The target is a cyclophilin TM1367-like domain-containing protein from the TACK group of archaea, and the sequence shown may be just one domain of it. Its binding site combines strands, loops and a helical segment. The binder is a helical minibinder of 68 residues.

Target sequence: MGVDVAVPTSYRVRFELEGLGEAMGELVRIYAPRTVEALVRAMPIRGRAYPAEGYVYMQVPVSMGVEKPRREVEAGSIAYWPQARALCVYFKPFKPRQEVSLLGRVTENLEVFEGVKVGTPMLVKRVS

Starting binder: SELERILARLPKDVQRTIRRVFQKHRGAIRRGRSYAQRLIHRDLVRRLGRRYSSAHLFHLTILWLDEQ

The two are predicted to dock like this:
Amino acid sequence: MGVDVAVPTSYRVRFELEGLGEAMGELVRIYAPRTVEALVRAMPIRGRAYPAEGYVYMQVPVSMGVEKPRREVEAGSIAYWPQARALCVYFKPFKPRQEVSLLGRVTENLEVFEGVKVGTPMLVKRVS
Amino acid sequence: SELERILARLPKDVQRTIRRVFQKHRGAIRRGRSYAQRLIHRDLVRRLGRRYSSAHLFHLTILWLDEQ
Repeated sequence: MGVDVAVPTSYRVRFELEGLGEAMGELVRIYAPRTVEALVRAMPIRGRAYPAEGYVYMQVPVSMGVEKPRREVEAGSIAYWPQARALCVYFKPFKPRQEVSLLGRVTENLEVFEGVKVGTPMLVKRVS
Repeated sequence: SELERILARLPKDVQRTIRRVFQKHRGAIRRGRSYAQRLIHRDLVRRLGRRYSSAHLFHLTILWLDEQ
């Protein structure tokens, strides 16, 4: 008797930003299989979000090398930044200084990330 | 600069600490960017890691190195 469990092709996630609101995103397994699975396994992830020019990042409890590296991302991209051990959400097109693993995209309320201040509490969790 | 805009939003004592770390280690660049990066980041984490995440301090480190 085996359990025939299909691995999902994507995971729906929610970003909850204290004092700002929430956003929805989708992590796509095939973009970075090991990184996506490690992040989802660690969820819910609570941390402090930090603003950068064109993106927001938060340290995560995942240590992975880059998967399918990218040196350019579109607005709305969700990526993993290995050297910082950080989850990134880009609200503008960006050329990362270091290679990132593309994970997915924000699907609702991307604009909420533009209000992030240094150390804004953020929760990231799987919703389906 | 992006670095200066970020620093301006931080408490004054934090700004002074970060600038001292950068100045203390600026000579390390002659030994290579990767070496300087690790040294500066480690020193920032030692001084400020209870207040700021390692990722944030790493971001400041690479911004400073990009200006050198």

On the target, strands supply R48, Y50, P51, A52, Y55, Y57, Q59, W81 and A86, the helical segment supplies Q83 and A84, and loops supply E53, R97, Q98, K117 and V118. All structures and outcomes described here are computational predictions of the interface, not measurements. Each mutant is made from and compared with the parent, the best design up to that point.

## Mutant 1: R9V/S54T/A55M

Binder R9, in helix 1, has no steady target contact. In helix 4, S54 and A55 make backbone hydrogen bonds with target Q59, and A55 packs against target Y57, Q59 and A84. Predicted affinity falls sharply, and the complex cannot be modelled with confidence. Methionine may be too large for the space around A55, but the three changes cannot be separated.

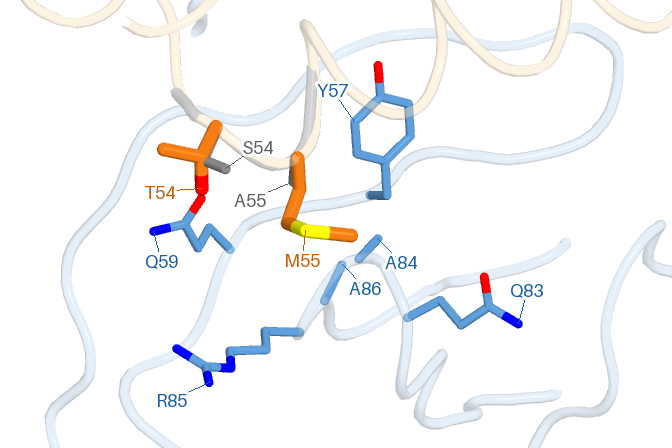
A55M and S54T laid onto the parent's pose near target Y57, Q59 and A84, with old side chains gray, new ones orange and target residues blue. Each close-up shows one of several predicted models, with close polar atoms joined by dashes; the text follows the consensus of the predictions, so the two can differ.

## Mutant 2: E2R

Binder E2, in helix 1, forms a salt bridge with target R97. It also lies against target E53 and hydrogen-bonds to its backbone, despite their like charges. The modelled interaction gets much weaker, leaving no reliable binding geometry. Arginine probably cannot reproduce glutamate's backbone hydrogen bond, and it would bring positive charge near target R97.

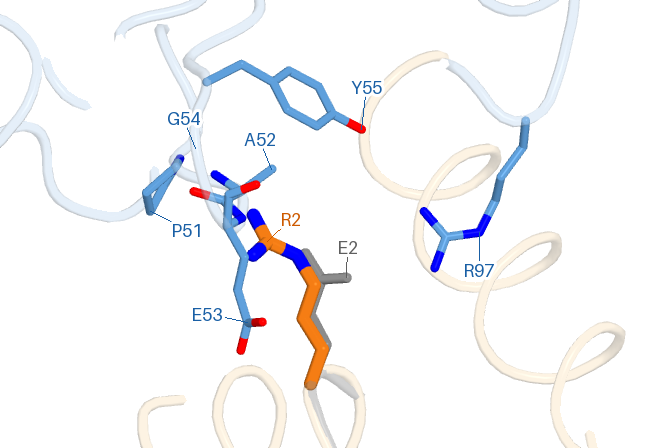
E2R superimposed on the parent's pose, with target A52, E53 and R97.

## Mutant 3: Y52F

Binder Y52, in the loop before helix 4, rests on target V118. Removing its hydroxyl leaves predicted affinity essentially unchanged. The phenylalanine only grazes target R48, Y50 and V118, suggesting that neither the hydroxyl nor close packing here contributes much. The parent is retained.

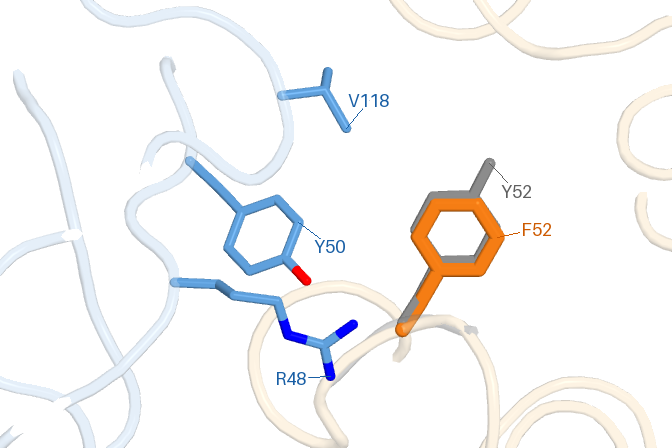
Y52F beside target R48, Y50 and V118.

## Mutant 4: R5K/S53N/F58Y

Binder R5, in helix 1, pairs with the charge of target E53. Loop residue S53 lies on target Y50 and makes a backbone hydrogen bond to it, while F58 in helix 4 packs against target W81, Q83, A84 and Q98. The mutant is expected to be a far weaker binder. With no dependable model of the complex, the loss cannot be traced to any one change.

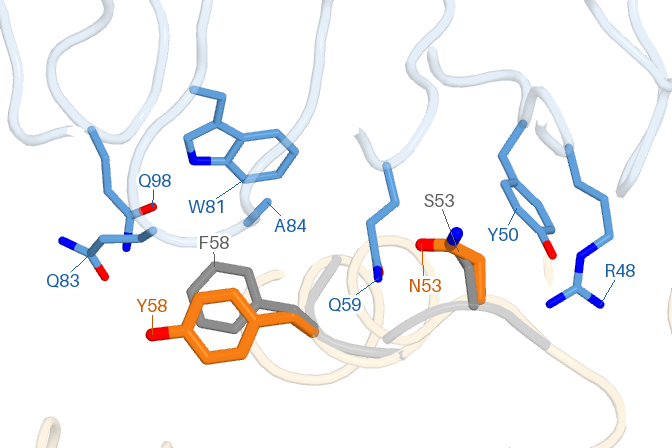
F58Y and S53N placed on the parent's pose, with target Y50, W81, Q83 and Q98.

## Mutant 5: R5E/S53A/I62Q

This mutant alters binder R5, the partner of target E53; S53, which contacts target Y50; and I62 in helix 4, which packs on target W81 and R97. The modelled interaction stays about as strong, so the parent stands.

Binder E5 has no lasting contact, A53 still rests on target Y50 without the backbone hydrogen bond, and Q62 keeps isoleucine's partners. The salt bridge from binder E2 to target R97 and a hydrogen bond from binder Q37 to target Q83 also disappear. These polar links seem dispensable, perhaps because water competes for them, although the changes could offset one another.

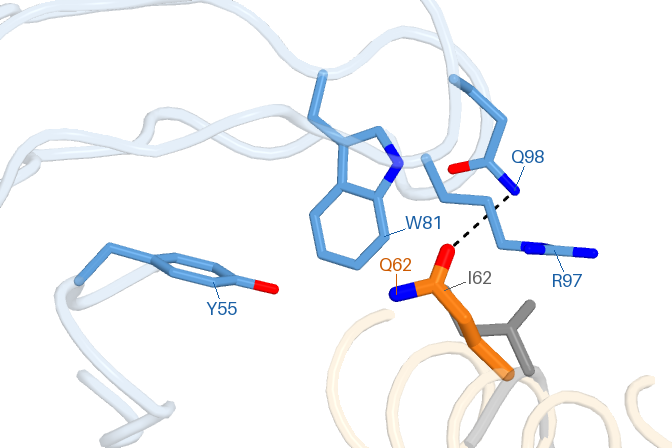
I62Q with target Y55, W81, R97 and Q98.

## Mutant 6: A55V

Binder A55 sits against target Y57, Q59 and A84, with its backbone bonded to Q59. With valine here, predicted affinity falls.

V55 touches target Y50, Y57 and Q59 but loses A84, and the backbone hydrogen bonds from binder positions 53, 54 and 55 all go, as does the E2 salt bridge. New hydrogen bonds, from binder Q37 to target Q98 and from binder S53 to target Y50, do not compensate. A larger side chain probably pushes the start of helix 4 off the target strand, which would also fit the result for the mutant containing A55M.

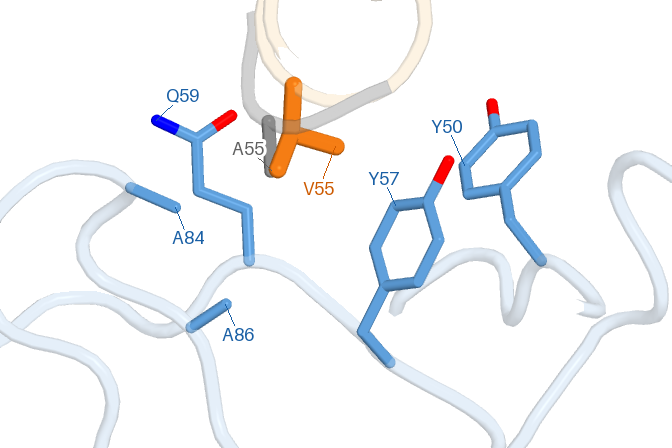
A55V among target Y50, Y57, Q59, A84 and A86.

## Mutant 7: E2A/R51Q/S54N

Binder E2 engages target E53 and R97, while R51 in helix 3 and S54 make backbone hydrogen bonds with target R48 and Q59, respectively. The modelled interaction gets far weaker, and the binder's placement becomes uncertain. Alanine removes the carboxylate at position 2, a plausible cause, but either of the other changes may contribute.

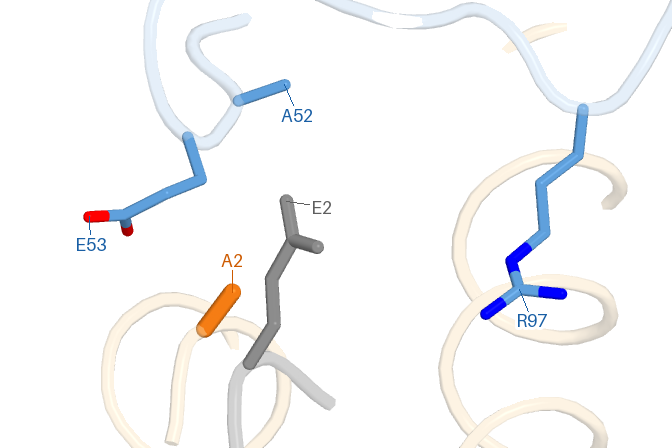
E2A near target A52, E53 and R97.

## Mutant 8: H59I

Binder H59, in helix 4, packs against target A52, Y57 and W81 and hydrogen-bonds to Y57. This single change is expected to give a much weaker binder, and no credible complex emerges. Histidine likely suits this aromatic pocket because it is both flat and polar. Branched isoleucine offers neither the ring nor a side-chain hydrogen bond.

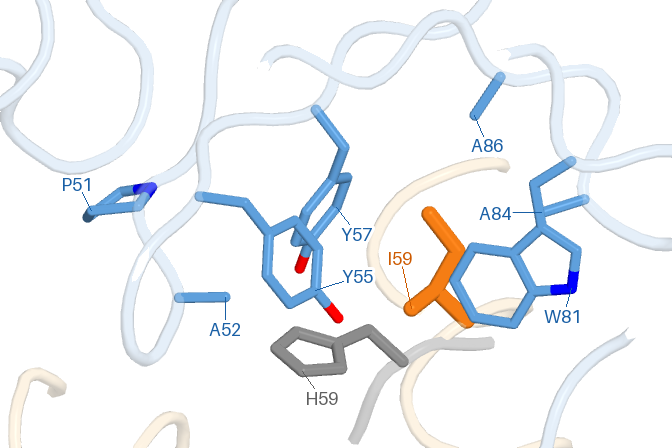
H59I with target A52, Y55, Y57 and W81.

## Mutant 9: E2Y

Tyrosine replaces binder E2, the residue that contacts target E53 and R97. Predicted affinity falls steeply, with no trustworthy pose. Since both arginine and tyrosine are unfavorable, the position seems to need glutamate's size or hydrogen bonding. The salt bridge alone is an unlikely explanation, because mutant 5 loses it at no net cost.

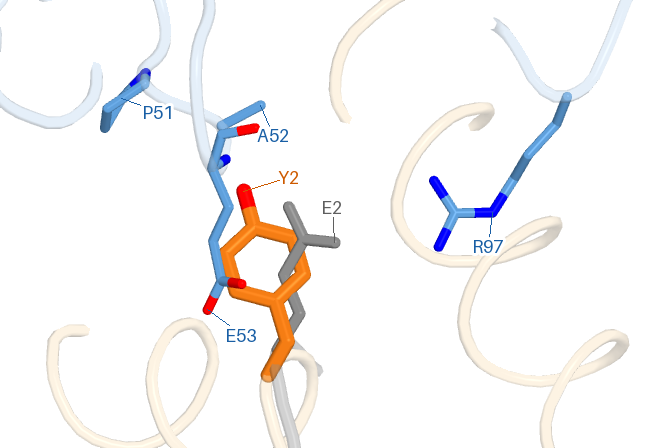
E2Y overlaid on the parent's pose, beside target P51, A52, E53 and R97.

## Mutant 10: E2H/R5K/L10W

Binder E2 and R5 both contact target E53, and L10, in the loop after helix 1, packs on target V118. The modelled interaction becomes much weaker and its geometry unreliable. This agrees with the other replacements of E2, although the lysine and the bulky tryptophan could add penalties of their own.

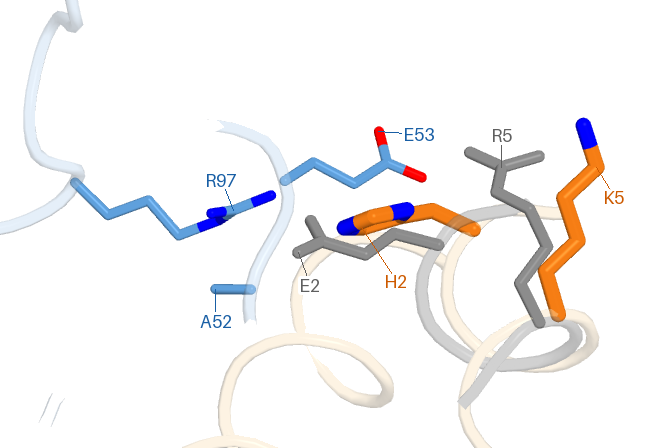
E2H and R5K mapped onto the parent's pose, with target A52, E53 and R97.

## Mutant 11: R51V/Y52F/I62T

Binder R51 makes a backbone hydrogen bond with target R48, Y52 touches target V118, and I62 lies against target W81 and R97. A far weaker binder is expected, and the prediction finds no convincing arrangement. Y52F is neutral alone, so suspicion falls on the other two changes. Valine may destabilize helix 3, or threonine may be too short to cover target W81.

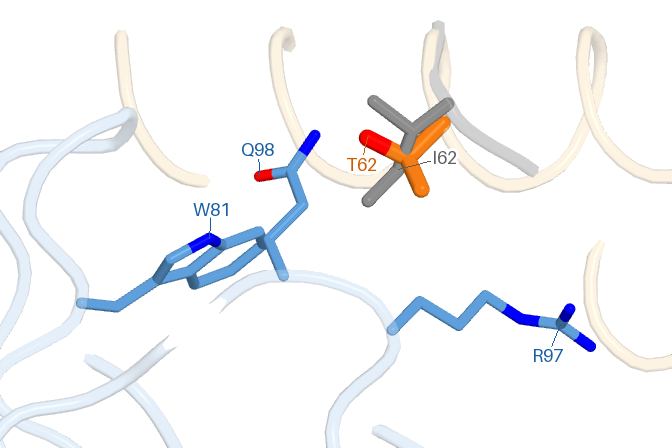
I62T near target W81, R97 and Q98.

## Mutant 12: E2A/S53R/S54A

Binder E2 contacts target E53 and R97, while S53 and S54 hold the backbone against target Y50 and Q59. Predicted affinity falls by a wide margin, and the complex is poorly defined. Losing E2 may be enough to explain this. Arginine might also crowd target Y50, and alanine would remove any helix capping by binder S54.

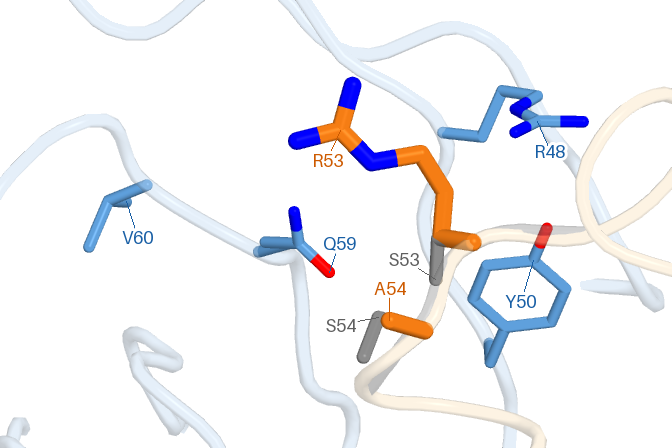
S53R and S54A laid onto the parent's pose, with target R48, Y50, Q59 and V60.

## Mutant 13: R9Q

Binder R9, in helix 1, makes no persistent contact with the target. With glutamine in its place, the modelled interaction gets stronger, and this mutant becomes the parent.

Q9 packs on target V118, while binder E2 and I62 lose their salt bridge and packing, respectively, with target R97. A shorter, neutral side chain may settle more readily against the valine and avoid repulsion from nearby target K117. The mutant containing R9V also removes this charge, but its other changes may mask any benefit.

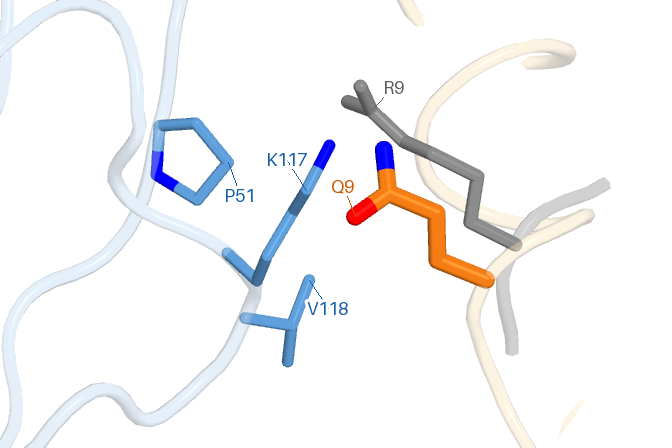
R9Q beside target P51, K117 and V118.

## Mutant 14: H56F

In the new parent, binder H56 in helix 4 packs on target Y50 and V118 and hydrogen-bonds to target Y57. Predicted affinity rises with phenylalanine, and the change is carried forward.

F56 keeps both packing partners but gives up the hydrogen bond, and binder Y52 regains contact with target V118. A nonpolar ring probably suits this tyrosine and valine surface better than histidine, which is costlier to strip of water.

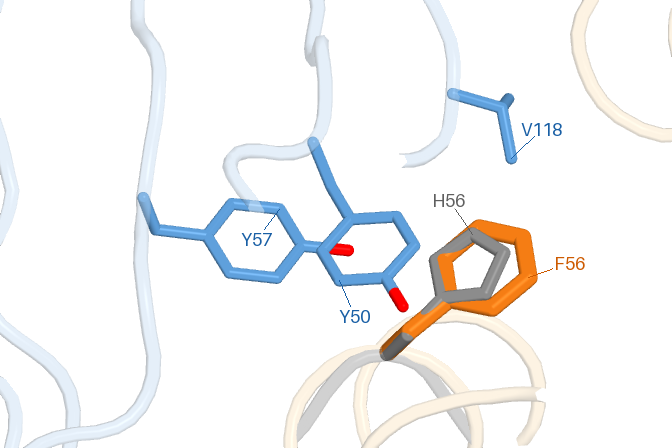
H56F with target Y50, Y57 and V118.

## Mutant 15: L10E

Binder loop residue L10 rests against target V118. The glutamate mutant is expected to be a much weaker binder, with no well-defined pose, and is discarded. A charge is likely unfavorable against this hydrophobic patch, and leucine may also support the binder's own fold.

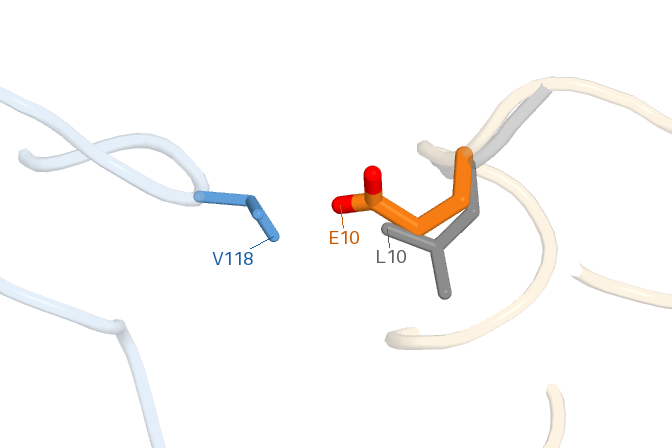
L10E superimposed on the parent's pose, next to target V118.

## Mutant 16: G49S/F58Y/I62M

Binder G49, in helix 3, has no steady target contact. F58 packs against target W81, Q83, A84 and Q98, and I62 in this parent only brushes Q98. The modelled interaction gets stronger, and all three changes are kept.

Y58 preserves the ring's packing and adds a hydrogen bond to target Q98. M62 reaches target W81 and R97, while S49 stays out of contact. The added hydroxyl and the flexible methionine are both plausible contributors, but neither is isolated. The loss in mutant 4, which also contains F58Y, may therefore reflect its other changes or its different parent.

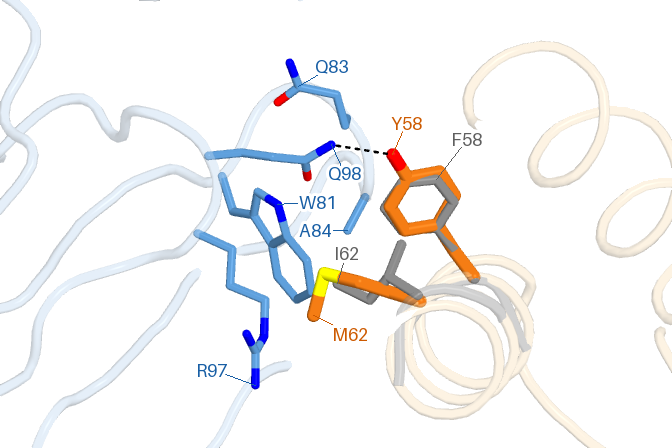
F58Y and I62M with target W81, Q83, A84, R97 and Q98.

## What the predictions favor

The best design is mutant 16, which carries R9Q/G49S/H56F/F58Y/I62M relative to the start. Its interface is confidently modelled, and its predicted affinity is far higher than that of the starting binder.

Final binder: SELERILAQLPKDVQRTIRRVFQKHRGAIRRGRSYAQRLIHRDLVRRLSRRYSSAFLYHLTMLWLDEQ

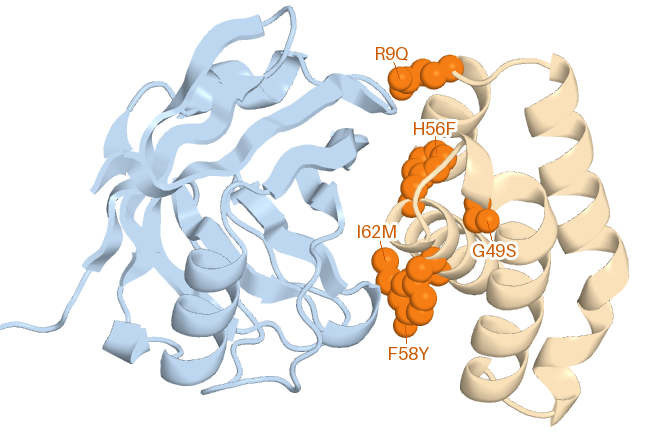
The final complex, with the target pale blue, the binder pale orange and side chains that differ from the start as orange spheres.

Binder helix 4 carries the center of the interface. The predictions favor a small alanine at binder position 55, letting the neighboring backbone bond to target Y50 and Q59. They favor phenylalanine at 56 against target Y50 and V118, and histidine at 59 among target A52, Y57 and W81. Tyrosine at 58 and methionine at 62, supported only together with G49S, cover target W81 and reach Q98 and R97, respectively.

Around this center, the binder does best with glutamate at 2 beside the backbone of target E53, and with neutral glutamine at 9 and hydrophobic leucine at 10 against target V118. Either tyrosine or phenylalanine serves at binder position 52, and the salt bridges from binder R5 and E2 appear less important. The predictions argue against replacing binder E2, enlarging A55, exchanging H59 for a branched aliphatic residue, or placing a charge at position 10.